Changing a minibinder against a LuxR-related regulator

The target was a LuxR C-terminal-related transcriptional regulator from Gemmatimonas sp.

Target sequence: MPYVFHDTSAMSRVTGNFMNPRDELSEILHRFRGLLRRSSSRRAIVHLLLEGCTRKQIALRLSRSQHTIDAHLKIIYREVGIGDRARLMLLATKLRDSGEL

Starting binder sequence: GIYFEDRELFERFKKYIEENNAADALLKKLREEGLNDVELASMNEKEGYAILHVYDLEEQQIYEVKVTKKGDGAEVEIREA

Computed backbone of the complex, before any changes:
Amino acid sequence: MPYVFHDTSAMSRVTGNFMNPRDELSEILHRFRGLLRRSSSRRAIVHLLLEGCTRKQIALRLSRSQHTIDAHLKIIYREVGIGDRARLMLLATKLRDSGEL
Amino acid sequence: GIYFEDRELFERFKKYIEENNAADALLKKLREEGLNDVELASMNEKEGYAILHVYDLEEQQIYEVKVTKKGDGAEVEIREA
Repeated sequence: MPYVFHDTSAMSRVTGNFMNPRDELSEILHRFRGLLRRSSSRRAIVHLLLEGCTRKQIALRLSRSQHTIDAHLKIIYREVGIGDRARLMLLATKLRDSGEL
Repeated sequence: GIYFEDRELFERFKKYIEENNAADALLKKLREEGLNDVELASMNEKEGYAILHVYDLEEQQIYEVKVTKKGDGAEVEIREA
């Protein structure tokens, strides 16, 4: 096979982005800022979430498939260490209120 | 290389790429774009093509990869997602 596979057993040895449920808020926000800095699409998605847009509405507004929106959200949830939209919106609100969005 | 955290996603990808003889085209295009180490985040099959979302772990950027069936192989297009 010309492609390389990521063995799921190796995941259990990875580097522990398995933080406990109460990570320092500053660490969570730091990772979130980083992800937003690296992708204008992710910033646009987050802005539209704060406006109350659904995934379908965001996809329409950005002329992207819902699958693209879902891929960005999946990466945000995983890399930031959050599990749902409500937490994402709270973090986004904090960044907006501090002028960082 | 292409990495996977989800065995089910890996098996779906493998089956699709092998059934459509798309491996060479996909790997060549990824290499040409400098995407040498990516994770497959999702795969969505459509009629005549598939849309992959790959995640560059180092740059933390997502790319949309369209694999279109062409003859006995495939044509691959990549853009930032």

Every structure and binding outcome described here was predicted by computation, and none was measured.

The first variant carried Q61E, in the binder's fourth strand, where the glutamine made a hydrogen bond to the backbone of target R38. It ranked worse than the starting design, which remained the current lead. The glutamate only grazed target R38, S39 and R42, and the binder shifted, rearranging its contacts around target Y3 and F5. Glutamine can donate a hydrogen bond to a backbone carbonyl and charged glutamate cannot, which may have mattered more than any attraction to the nearby arginines.

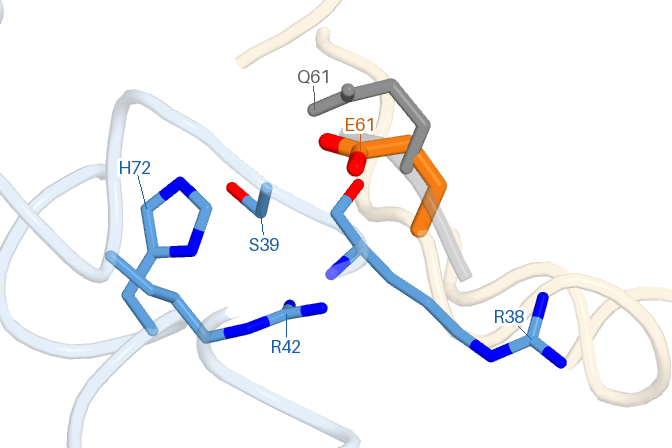
Q61E is shown near target R38, S39, R42 and H72, with the old side chain in gray, the new one in orange and target residues in blue. Dashes in these pictures mark polar contacts in a single prediction; a bond that most other predictions lack is treated as absent in the text.

Q61T replaced the same glutamine, the partner of the target R38 backbone, with a short, branched polar residue. The result was a predicted loss. Threonine hardly reached R38. Its hydroxyl can donate a hydrogen bond, so the likely problem was length.

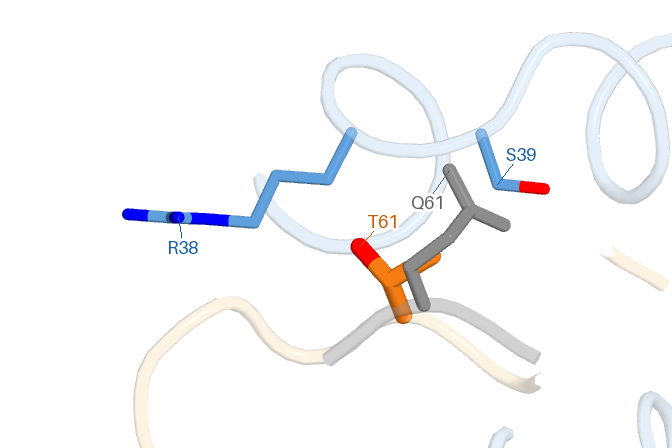
Q61T is shown beside target R38 and S39.

R79K altered another residue of the fourth strand, an arginine that lay close to the like charge of target R64. The variant ranked about level with the current lead and was not kept. Lysine made no lasting target contact, while binder E59 gained a salt bridge to target R38. Separating positive charges might have been expected to help, but this pairing apparently cost little.

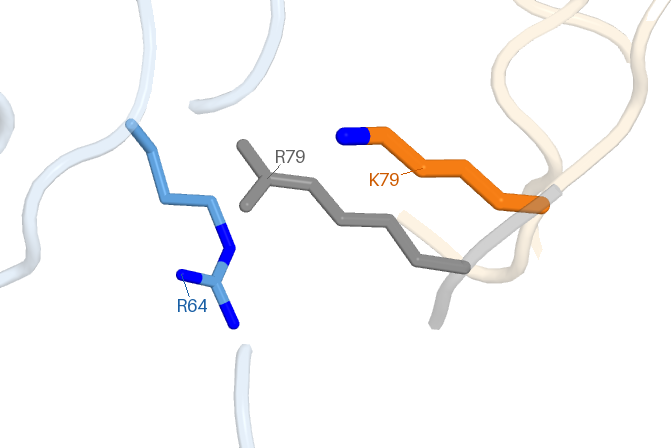
R79K is shown with target R64.

D37N removed a negative charge from the binder's second strand, at an aspartate with no persistent target contact. The change was predicted to be harmless but offered no gain, and the lead stayed as it was. Asparagine also stayed clear of the target, which probably explains the indifference.

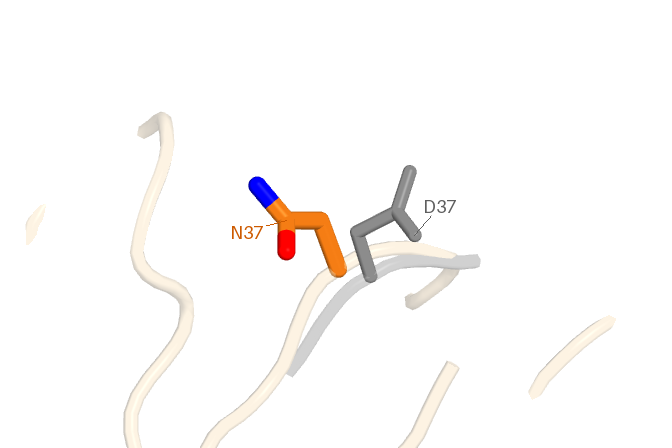
D37N is shown with no target residue near enough to draw.

E5T changed the loop after the binder's first strand, where the glutamate formed a salt bridge with target R78. This variant ranked better and became the current lead. Threonine gave up the salt bridge and rested against target T8. A compact polar residue may have suited this spot, just beyond the target's N-terminal strand, better than a long charged one. The bridge may also have been dispensable because binder E39 paired with the same arginine.

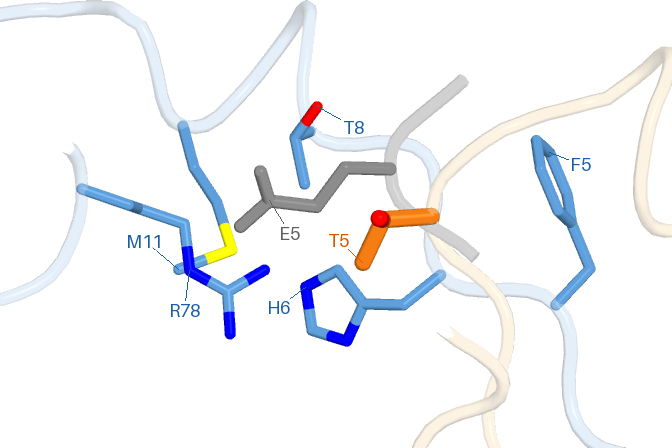
E5T is shown among target F5, H6, T8, M11 and R78.

With E5T in place, R7G removed a side chain in the binder's first helix that lay against target F5. The variant was expected to be a weaker binder and was dropped. Glycine held no contact with the target. The lost cover over the aromatic ring could account for this, as could glycine's tendency to destabilize helices.

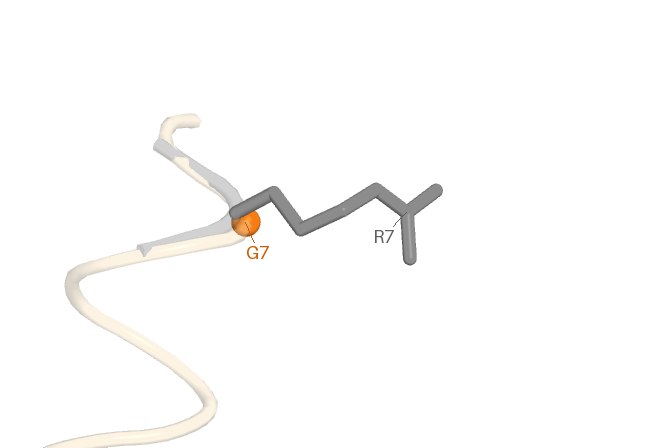
R7G is shown with the old binder laid onto the new pose and no target residue near enough to draw.

T5I exchanged the loop threonine, which touched target T8, for a larger, wholly nonpolar residue. The change was predicted to be harmful, so threonine stayed. Isoleucine leaned on target H6 instead of T8. Both side chains branch at the beta carbon, so branching alone was not enough. Threonine's small size or its hydroxyl probably set it above both isoleucine and glutamate.

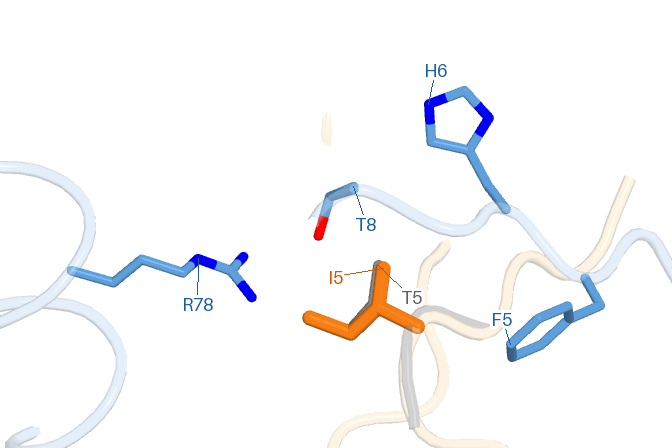
T5I is shown with target F5, H6, T8 and R78.

F10V shrank a phenylalanine in the binder's first helix that sat against target F5. It ranked worse than the current lead. Valine still reached F5, but the binder's first strand loosened: I2 lost its backbone hydrogen bond to target P2, binder Y3 left target V4, and binder F4 left target Y3. In this setting, the large ring may have helped position the neighboring strand.

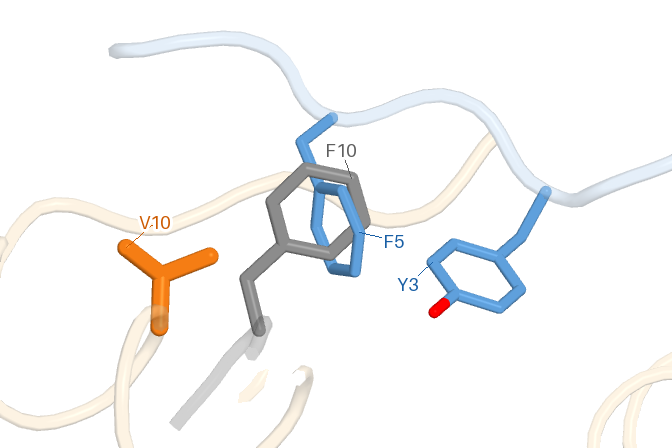
F10V is shown beside target Y3 and F5.

A41L enlarged an alanine in the binder's second strand that had no stable target contact in the current lead. It brought a predicted gain, and the lead now carried E5T+A41L. Leucine reached target I75, a helix residue also contacted by binder Y55 and I62. The longer nonpolar side chain probably filled space that alanine left empty and extended this hydrophobic cluster.

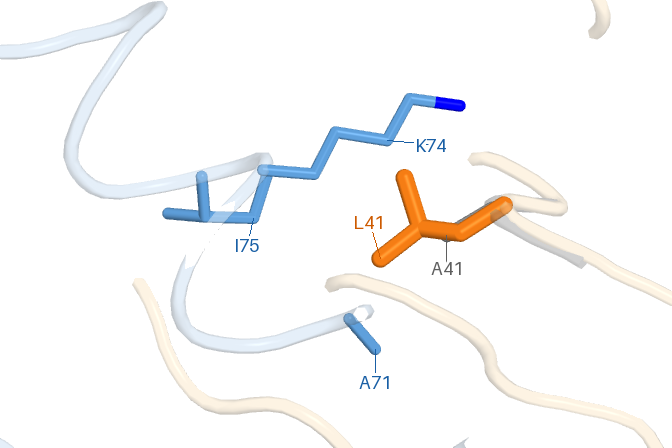
A41L is shown facing target A71, K74 and I75.

R7N put a shorter, neutral residue in place of the first-helix arginine that rested on target F5. The ranking was essentially unchanged, and arginine was retained. Asparagine kept the contact with F5. Taken with the glycine result, this suggested that the position benefited from a side chain against the ring but did not need a positive charge.

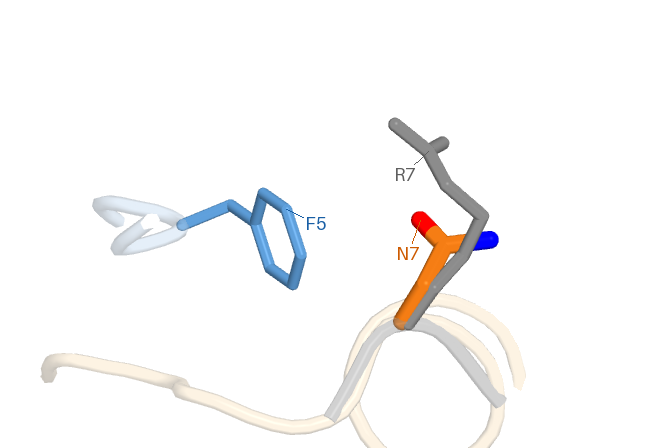
R7N is shown next to target F5.

F10V was then made on the lead containing A41L, where the phenylalanine again lay against target F5. This time it was predicted to be harmless, though it was not adopted. Valine kept the F5 contact, binder K14 gained one with target Y3, and the first-strand losses did not recur. The ring's supporting role was therefore conditional at most. The contacts did not explain why the two backgrounds responded differently.

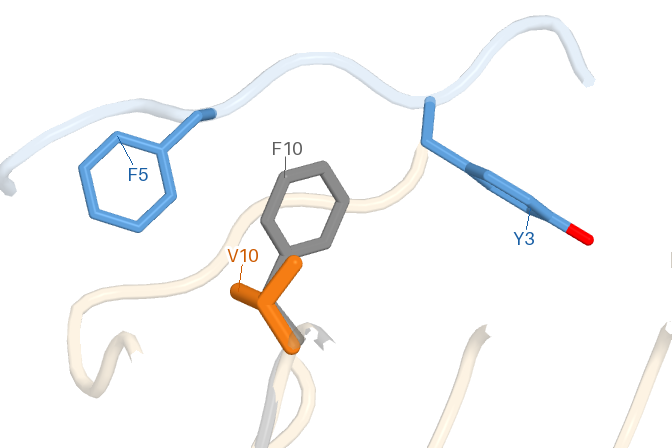
F10V is shown with target Y3 and F5.

E39W placed a bulky aromatic residue in the binder's second strand, where glutamate formed a salt bridge with target R78. The variant ranked far worse. Tryptophan merely brushed target V14, binder Y55 lost its packing against target E79, and binder Q60 lost its hydrogen bond to target R38. With E5 already gone, the change probably left target R78 without an acidic partner, and the ring's bulk may have disturbed the wider interface. This variant could not separate the two effects.

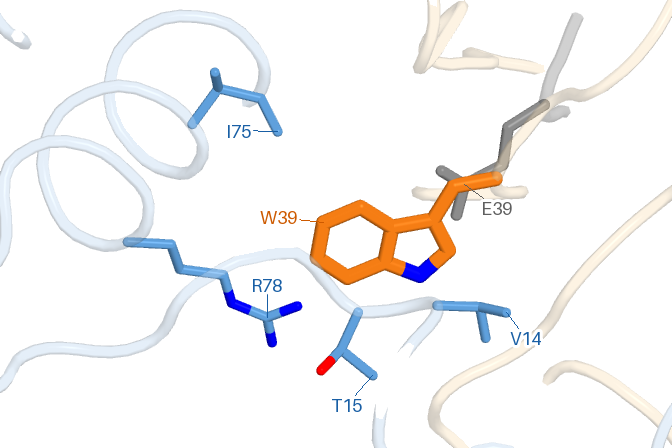
E39W is shown among target V14, T15, I75 and R78.

R79A removed the charge and most of the side chain from the fourth-strand arginine near target R64. Neither a gain nor a loss was predicted, and the lead was unchanged. Alanine did not engage the target. Since arginine, lysine and alanine all fared alike, repulsion from R64 seemed unimportant.

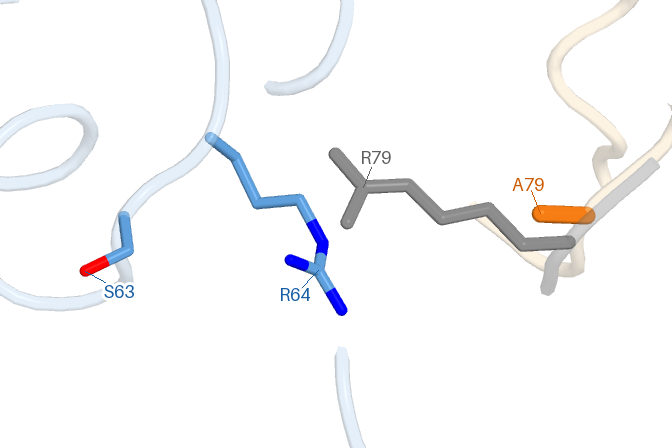
R79A is shown near target S63 and R64.

D6W introduced tryptophan into the loop before the binder's first helix, replacing an aspartate that only skimmed target F5. It ranked about the same as the current lead and was not carried forward. Tryptophan settled against target D7 and S9, and the binder moved. Binder F13 gained contacts with target M1 and F5, and binder L26 with M1, while binder I2 lost its packing on target Y3 and its backbone hydrogen bonds to target P2 and V4. The new contacts apparently just offset the old.

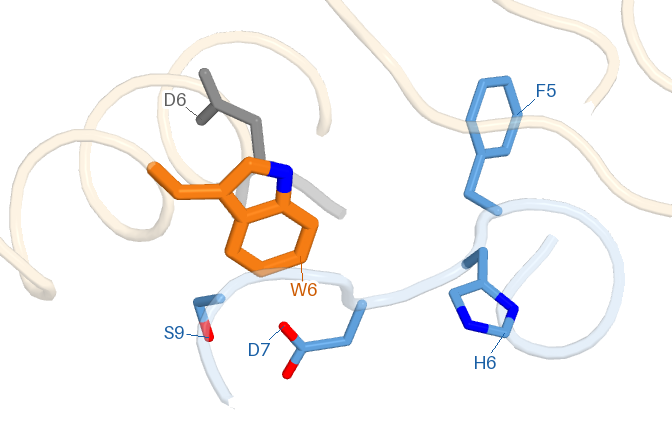
D6W is shown with target F5, H6, D7 and S9.

Q61Y substituted tyrosine for the fourth-strand glutamine that bonded to the backbone of target R38. The predicted loss was large. Tyrosine lay against R38 but did not reproduce the hydrogen bond. Glutamate, threonine and tyrosine had all forfeited that bond and all ranked worse, pointing to a need for glutamine's reach and amide group. Bulk may have added to the penalty here, although the contacts did not account for its size.

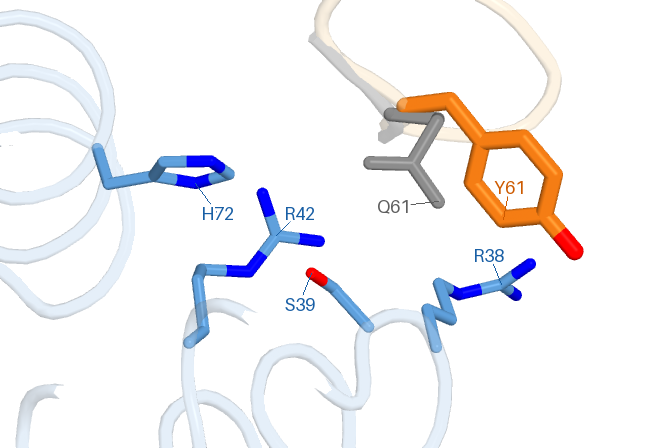
Q61Y is shown beside target R38, S39, R42 and H72.

L41T swapped the second-strand leucine that touched target I75 for a smaller, more polar residue. This variant was expected to be a weaker binder, so leucine stayed. The I75 contact gave way to a hydrogen bond from the binder backbone to target K74. Elsewhere, binder F10 met target Y3, and binder K46 and E64 formed hydrogen bonds to target H67 and T68, respectively. Leucine had now outranked both alanine and threonine, suggesting that covering I75 was worth more than these additions. Surface hydrogen bonds often yield little because they replace bonds to water.

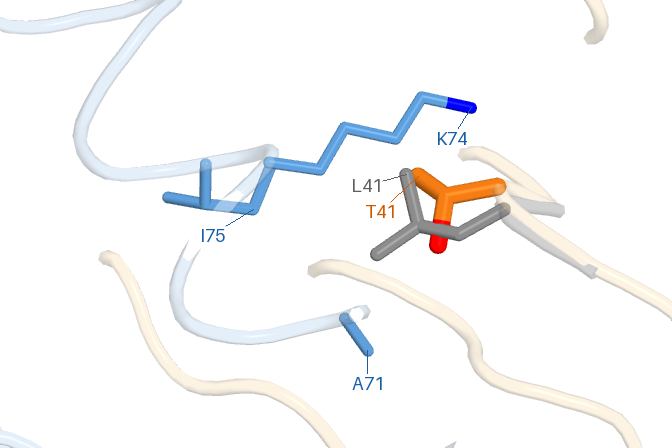
L41T is shown facing target A71, K74 and I75.

I2D put a charge in the binder's first strand, where isoleucine lay against target Y3 and shared backbone hydrogen bonds with target P2 and V4. The variant ranked about even with the current lead, which was retained. Aspartate had no settled contact, and the binder shifted. Binder Y3 left target V4, and binder F4 lost its packing on target Y3 and its backbone bond to V4. Meanwhile, binder F13 picked up target M1 and F5, and binder L26 also reached F5. As with D6W, nonpolar contacts from the helices seemed to compensate for lost strand pairing.

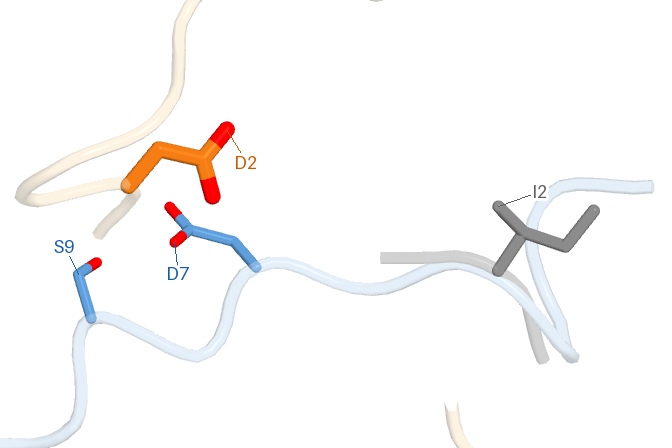
I2D is shown near target D7 and S9, with the old binder laid onto the new pose.

I17L moved the branch point of a side chain in the binder's first helix that made only glancing contact with target Y3. The change was predicted to be harmless, with no clear benefit, and was not kept. Leucine made fuller contact with that tyrosine, and binder F10 reached it too. Other binder residues already covered the ring, so further packing probably added little.

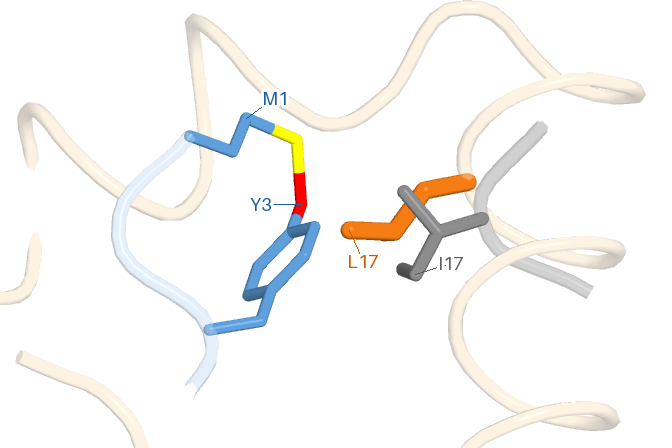
I17L is shown with target M1 and Y3.

The best design overall carried E5T+A41L. It ranked far better than the starting design, and its interface was predicted with confidence.

Final binder sequence: GIYFTDRELFERFKKYIEENNAADALLKKLREEGLNDVELLSMNEKEGYAILHVYDLEEQQIYEVKVTKKGDGAEVEIREA

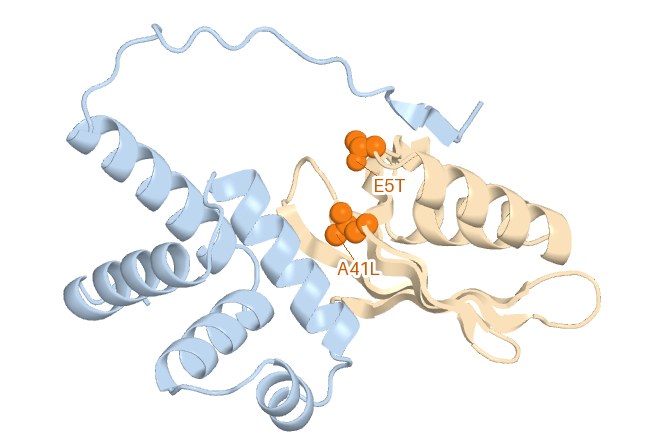
The whole final complex is shown with the target in pale blue, the binder in pale orange and the side chains of E5T+A41L as orange spheres.

The predictions favored a binder that engaged both the target's helices and its N-terminal strand. On the helices, they favored leucine at binder position 41, joining binder Y55 and I62 around target I75. They also favored glutamate at 39 to pair with target R78, and glutamine at 61 to bond to the backbone of target R38. Further contacts ran from binder H53 to target H67, T68 and A71, and from binder Q60 to target L35, R38 and R42. Binder positions 53, 55, 60 and 62 were never varied, so their preferences remained untested.

At the target's N-terminus, the final model paired the backbones of binder I2 and F4 with the target chain, while binder R7, F10 and F13 covered the rings of target F5 and Y3. This region tolerated some rearrangement, but the predictions favored a small polar threonine at binder position 5 and a side chain at 7 able to reach target F5. Phenylalanine was the safer choice at 10.

The choices to avoid, according to the predictions, were above all tryptophan at binder position 39 and tyrosine at 61, both large rings in place of a specific polar interaction. Glutamate or threonine at 61, glycine at 7, isoleucine or glutamate at 5, and small residues at 41 were also disfavored. Removing the charge at 37 or 79, or adding packing at 6 or 17, brought no predicted gain.